# Binder design review: an 83-residue minibinder against a Magnetospirillum HPt domain

The target is an HPt domain-containing protein from Magnetospirillum; the sequence used may be one domain of it.

Target sequence: MSRVVPPAIPAGLEGLLGRFIEEMQGDLARLLALAESGDDGLAEHLHAMRGKCAMFGEDILFAELSAIEAGGRPDSLQLAAISARVAELASLRDTPGS

Starting binder sequence: MRRVWELVKVSSKGRRYRMRIELVSDTLLEVTVFNENGEVVWVGATYKKSFTDDEVDAFVEGYRSFFPPILEEIEEKEEEAAQ

Predicted starting complex, target first:
Amino acid sequence: MSRVVPPAIPAGLEGLLGRFIEEMQGDLARLLALAESGDDGLAEHLHAMRGKCAMFGEDILFAELSAIEAGGRPDSLQLAAISARVAELASLRDTPGS
Amino acid sequence: MRRVWELVKVSSKGRRYRMRIELVSDTLLEVTVFNENGEVVWVGATYKKSFTDDEVDAFVEGYRSFFPPILEEIEEKEEEAAQ
């Protein structure tokens, strides 16, 4: 696989990238749980998760989450894509010499 | 379409801050944090080809969620400079 595309982080937010990645990991776990349970909280969670992606210039997740919001519920391919991207973001934290 | 949003937060140290989020143009969203004296203590900016209403709402929600971590960073840097 080639290199991970980083978010287009706005000026002033570089120091918060680690916190953003931690939040994406937690938000993914909750997204998967809400998708499985069918709870009404799914739409609110997607909206909040998407807001953080917009703030940090994470356009890949933003587009994927927006597509789920429009369709109302995620399918397994959409969840796999989101999981893969969050894993890519986490790998940016695991390469600290770059 | 709203052009300006303002949020107020008191930090864990009891200091009051104000965040101004402004859609300056169709392509530029600016964020500024002011302390109690009205001095700028933090700035951010985002460029896009164009902002939709949905995207602007998402940005505002993101900044609302991250206002406390931004304040923590501001206050941590002040303490580090004092050491």

Every structure here is computed, and every change in binding is read from a structure prediction model's score for the interface of each variant; nothing has been measured.

1. The first edit is F59I, on helix 1 of the binder. The binder bearing F59I is predicted to stick to the target better than the parent sequence, by a plain margin. In the parent sequence, F59 lies against the target's A54 and M55, and I59 rests on the same two residues. The edit trades a flat aromatic ring for a smaller, branched side chain that is still nonpolar, so the character of the contact is kept. A better fit in this greasy patch is possible, but the contacts themselves don't show where the gain comes from. F59I is carried forward, and the parent sequence now has I59.

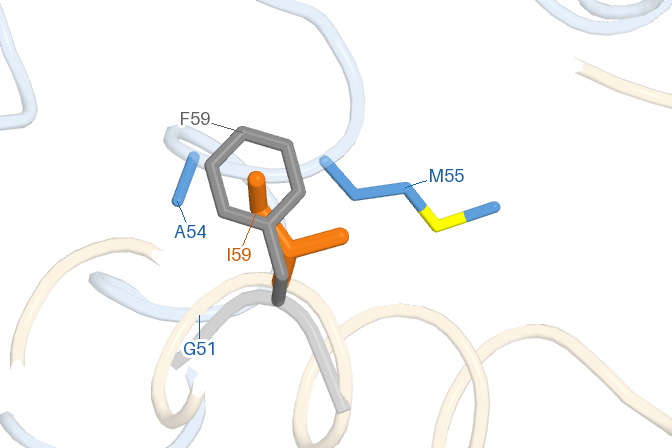
F59I, with the old side chain in gray, the new one in orange and the target's G51, A54 and M55 in blue. Throughout, dashed lines are the polar contacts of just the one model drawn; a bond that most other predictions lack is treated as absent in the text.

2. The next edit is V8T, on strand 1 of the binder. Carrying V8T, the binder is expected to attach to the target with about equal firmness. V8 has no lasting contact with the target, and neither does T8. Valine and threonine are close in size, and the main difference is that threonine brings a polar hydroxyl. With no target residue nearby to notice that change, a flat result is probably what this position should give. The parent sequence stays as it was, with V8.

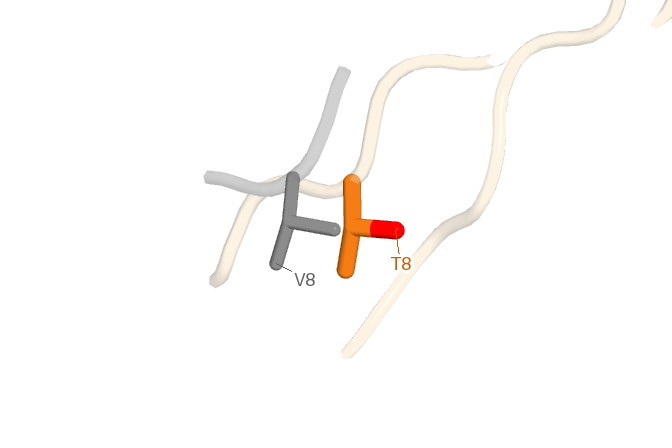
V8T on strand 1, where no target residue is close enough to be drawn.

3. This design makes the edit G62D on helix 1. What G62D does, basically, is reduce predicted binding, and by a large amount. In the parent sequence, G62 only grazes the target's G51, K52 and M55. D62 makes more of G51 and K52, and its side chain gains a hydrogen bond to the backbone of K52. Elsewhere, W42 gains a hydrogen bond to the backbone of the target's G12, and I70 reaches L13. Against that, A58 loses its contact with F62, and I59 loses M55. The likely reading is that a side chain at 62 takes up room the helix needs to sit close, so the new polar contacts come at the expense of nonpolar ones. G62 stays.

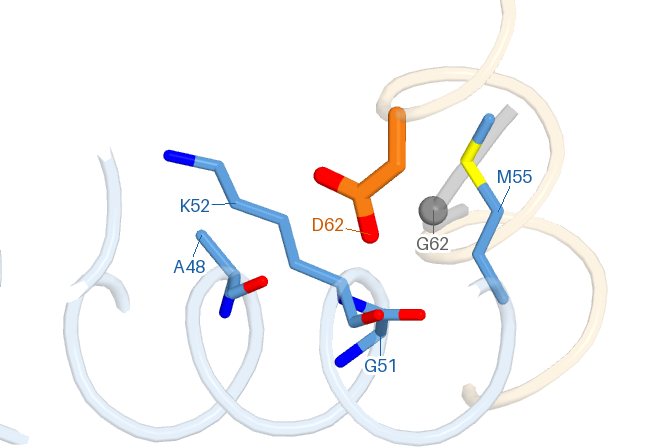
G62D, with the target's A48, G51, K52 and M55.

4. Two edits arrive together here, A58K/Y63R, both on helix 1. What A58K/Y63R does to predicted binding is weaken it, by a large margin. In the parent sequence, A58 sits against the target's F62, while Y63 covers L13 and M55. For the variant, the model gives no placement of K58 or R63 that can be trusted, so there are no new contacts to read. Both edits put a long, positively charged side chain where a nonpolar or aromatic one had faced nonpolar target residues, which is probably a poor match. The pair can't say which edit costs more. Both are dropped.

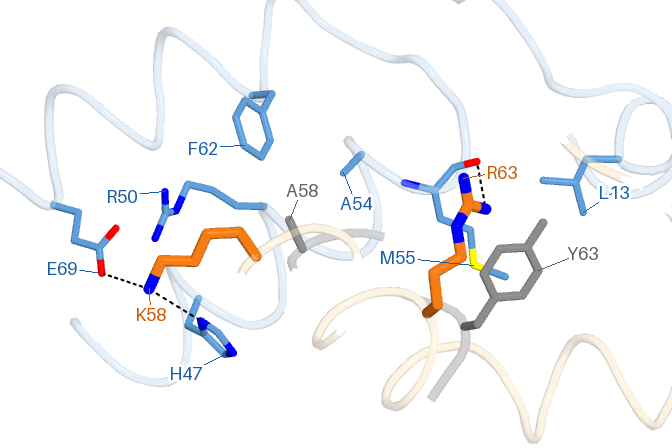
A58K/Y63R, with the target's L13, H47, R50, A54, M55, F62 and E69.

5. Position 62 comes up again, this time with G62R. The binder bearing G62R is predicted to stick to the target far worse than the parent sequence. G62 has only light contact with the target's G51, K52 and M55, and the model can't place R62 reliably against any of them. Arginine is much larger than aspartate and carries the opposite charge, yet the two edits fare similarly. That points to size, more than charge, as the probable trouble at this position. Glycine is kept.

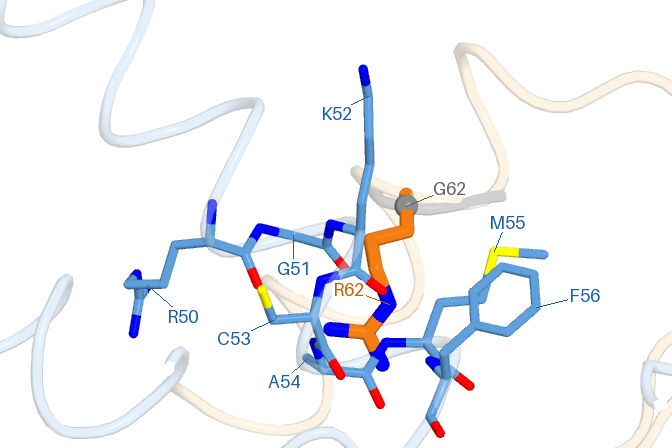
G62R laid onto the earlier design's pose, with the target's R50, G51, K52, C53, A54, M55 and F56.

6. One position along helix 1, the edit is E61Q. Carrying E61Q, the binder should attach to the target about as firmly as before, according to the model. E61 has a slight contact with the target's H47, and Q61 has the same slight contact. The edit removes a negative charge while keeping nearly the same size and shape. Since the contact is so light, the charge probably has little to act on here. The parent sequence keeps E61.

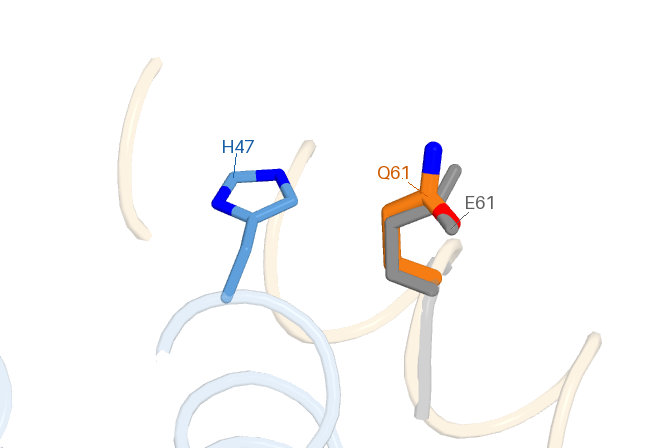
E61Q, with the target's H47.

7. S65D is also on helix 1. What S65D does, basically, is leave predicted binding about as it was. S65 rests on the target's K52; D65 touches K52 and A48, but only lightly. The contact between A58 and the target's F62 also drops out. A negative charge near a lysine is favorable in principle, and that may offset the looser contacts, though the model shows no salt bridge between D65 and K52. S65 stays in the parent sequence.

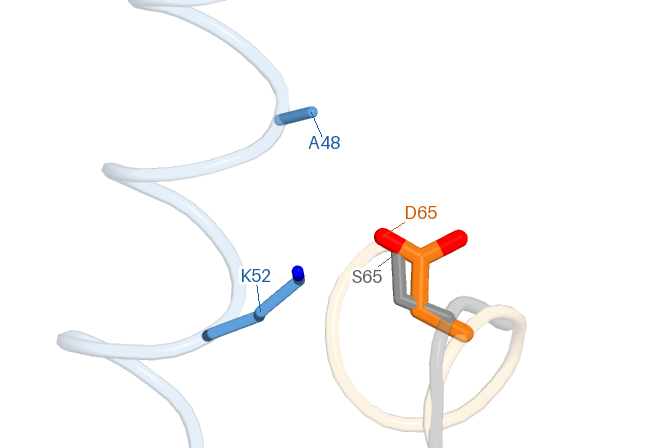
S65D, with the target's A48 and K52.

8. The edit F66G strips a large side chain from helix 1. What F66G does to predicted binding is weaken it, plainly though not drastically. F66 touches more of the target than any other binder residue, reaching L16, R19, F20, E23, K52, M55 and F56. G66 keeps no lasting contact with any of them. I70 picks up L13, which is small compensation. The loss most likely reflects the missing aromatic ring, which had covered a broad and largely nonpolar surface. F66 stays.

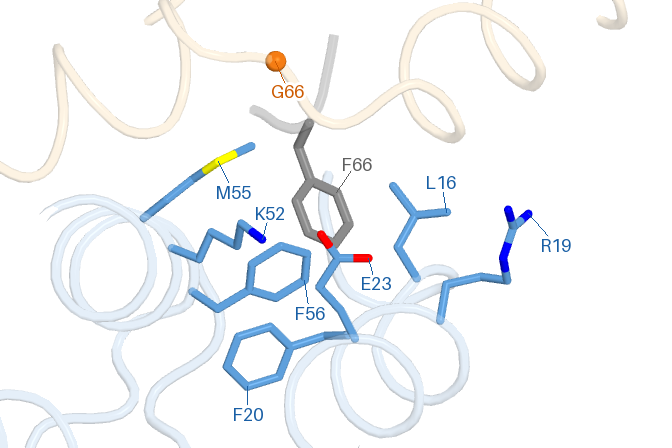
F66G, with the target's L16, R19, F20, E23, K52, M55 and F56.

9. On strand 4, the edit is G44A. The binder bearing G44A is predicted to stick to the target better than the parent sequence. G44 has only a faint contact with the target's A11, whereas A44 sits against G12 and L13. The edit adds a single methyl group, and that bit of nonpolar surface probably suits L13. G44A is carried forward, so the parent sequence now has I59 and A44.

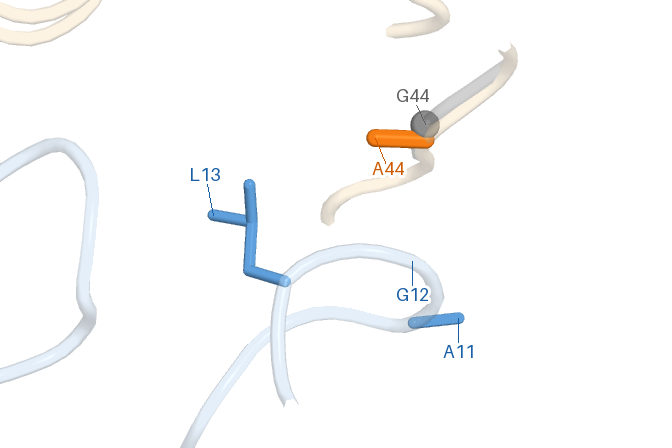
G44A, with the target's A11, G12 and L13.

10. P69H lies toward the far end of helix 1. Carrying P69H, the binder is expected to attach to the target with much the same firmness. P69 rests on the target's R19. H69 keeps that contact and adds a hydrogen bond to E23. The edit swaps a compact nonpolar side chain for a polar aromatic one, and the extra bond doesn't translate into a predicted gain. The contacts don't explain why. P69 is kept.

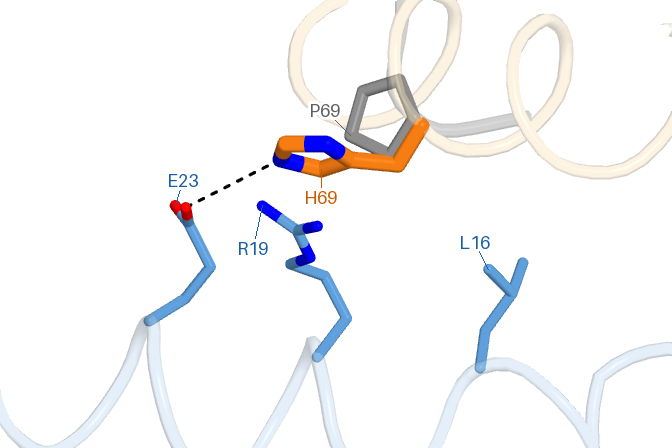
P69H, with the target's L16, R19 and E23.

11. Further along helix 1 comes E73Y. What E73Y does, basically, is leave predicted binding about where it was. E73 touches the target's L16, while Y73 spreads over G15, L16 and R19. E76 also gains a salt bridge with R19. In exchange, E72 loses its own salt bridge with R19, P69 loses its contact with R19, and A44 lets go of L13. The larger aromatic surface is probably paid for by these losses. E73 stays.

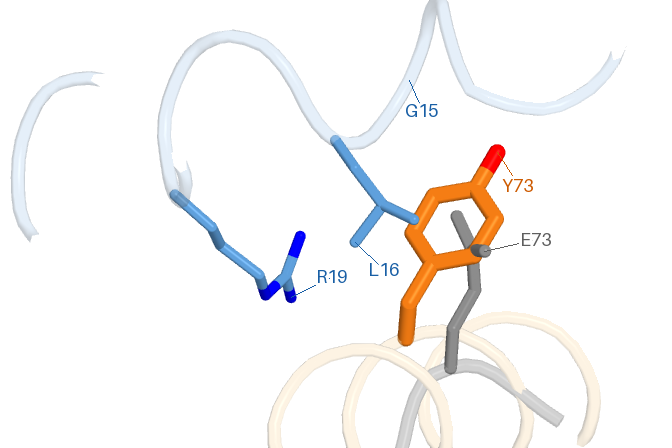
E73Y, with the target's G15, L16 and R19.

12. Two edits are made together, A45L on strand 4 and K48R in the loop after it. What A45L/K48R does to predicted binding is strengthen it, by a plain margin. Position 45 holds the target's A11 through a backbone-to-backbone hydrogen bond, and that bond is the same with L45. K48 only brushes the target's D59, while R48 forms a salt bridge with it. That salt bridge between opposite charges is the clearest change and may account for some of the gain, but the two edits were never tried apart, so L45 can't be ruled out. Both are carried forward, and the parent sequence now has I59, A44, L45 and R48.

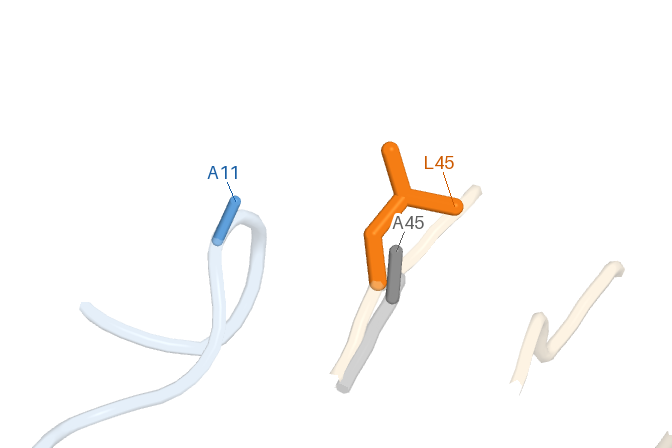
The A45L half of A45L/K48R, with the target's A11.

13. Positions 58 and 63 on helix 1 change together again, now as A58I/Y63F. The binder bearing A58I/Y63F is predicted to stick to the target far worse than the parent sequence. At the two positions themselves, little looks wrong: I58 keeps the target's F62 and adds R50, and F63 keeps L13 and M55. The damage shows elsewhere. R48 loses its salt bridge with D59, D54 loses its own with R50, and I59 comes away from M55, though E73 and E76 both gain salt bridges with R19. The bulkier side chain at 58 may push the helix out of place, but the loss of tyrosine's hydroxyl could matter too, and the pair can't separate them. A58 and Y63 stay.

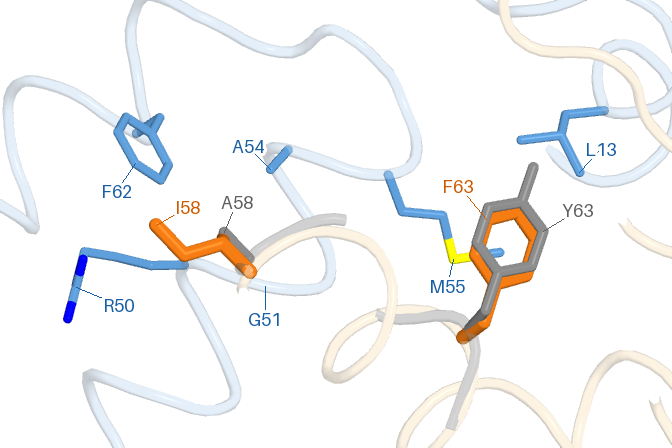
A58I/Y63F, with the target's L13, R50, G51, A54, M55 and F62.

14. V10T returns to strand 1. Carrying V10T, the binder should attach to the target about as firmly as the parent sequence, by the model's estimate. Neither V10 nor T10 has a lasting contact with the target. As with V8T, the edit adds polarity without much change in size, and it probably sits too far from the target to matter. V10 is kept.

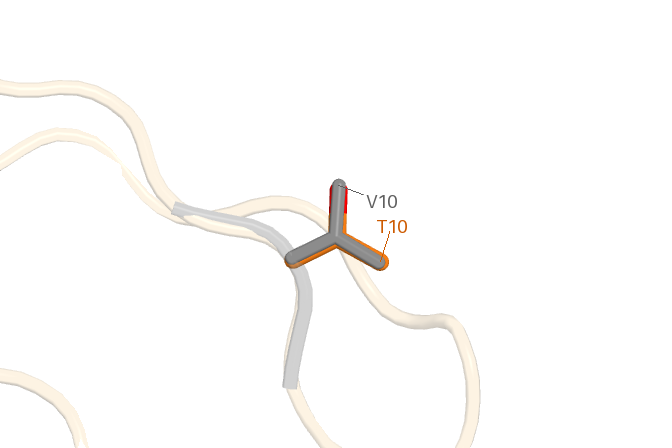
V10T on strand 1, where no target residue is close enough to be drawn.

15. Y63S tests position 63 alone. What Y63S does, basically, is reduce predicted binding, and by a large amount. Y63 covers the target's L13 and M55; S63 still reaches M55 but loses L13, and I59 loses its contact with M55 as well. Serine is small and polar, so the likely cause is the missing aromatic ring, which leaves this nonpolar patch poorly covered. Y63 stays.

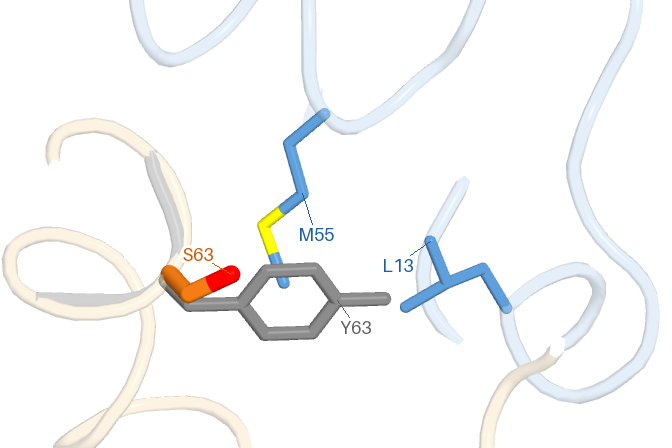
Y63S, with the target's L13 and M55.

16. P69H is tried again, this time on a parent sequence that also has L45 and R48. What P69H does to predicted binding is leave it about as is. The contacts repeat too: H69 stays against the target's R19 and adds a hydrogen bond to E23, where P69 has R19 alone. The new bond again brings no visible gain, and the contacts again don't say why. P69 is kept.

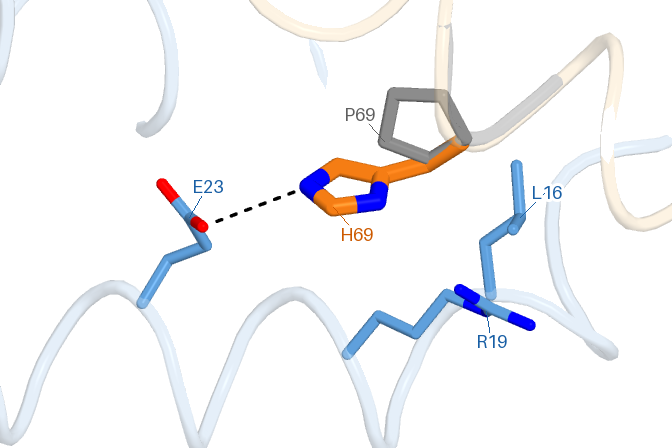
P69H on the later parent sequence, with the target's L16, R19 and E23.

The best design overall therefore carries F59I, G44A, A45L and K48R, and its predicted binding is far better than that of the starting sequence.

Final binder sequence: MRRVWELVKVSSKGRRYRMRIELVSDTLLEVTVFNENGEVVWVALTYRKSFTDDEVDAIVEGYRSFFPPILEEIEEKEEEAAQ

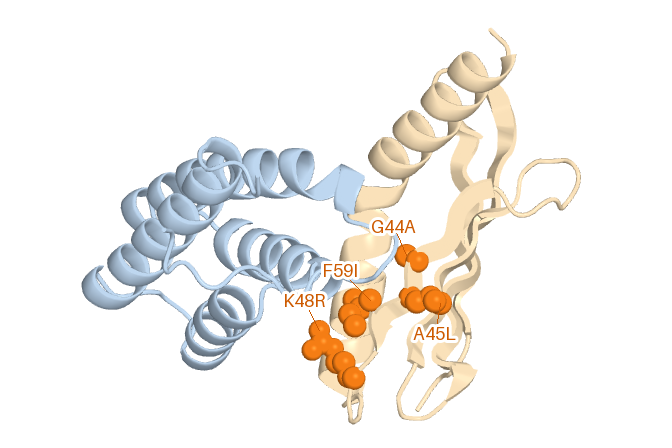
The whole final complex, with the target in pale blue, the binder in pale orange and the side chains that differ from the start as orange spheres.

What this target wants, as far as these predictions go, is a mostly nonpolar helix face with charges placed around it. Helix 1 carries most of the interface. At 66, the predictions favor a large aromatic side chain to cover the surface from L16 to F56. At 63, they favor tyrosine over L13 and M55: serine alone is costly, and phenylalanine has been tried only alongside A58I, so the value of the hydroxyl is still open. At 59, isoleucine is favored over phenylalanine against A54 and M55. Position 62 is best left as glycine, since both a small acid and a large base are predicted to cost a great deal there. Alanine at 58 looks safest, although both edits to it came with a change at 63.

On strand 4, a small nonpolar side chain at 44 suits L13. In the loop that follows, arginine at 48 can pair with D59, and it is favored together with leucine at 45, with the credit unresolved between them. D54 also pairs with R50, and E72 with R19, though neither was edited directly. Positions 8, 10, 61, 65, 69 and 73 tolerate the edits tried, which makes them reasonable places to change for other reasons. The main things to avoid are bulk at 62 and the loss of aromatic cover at 63 or 66. A new contact is also weak evidence by itself: G62D and P69H both gain a hydrogen bond, and neither is predicted to bind better.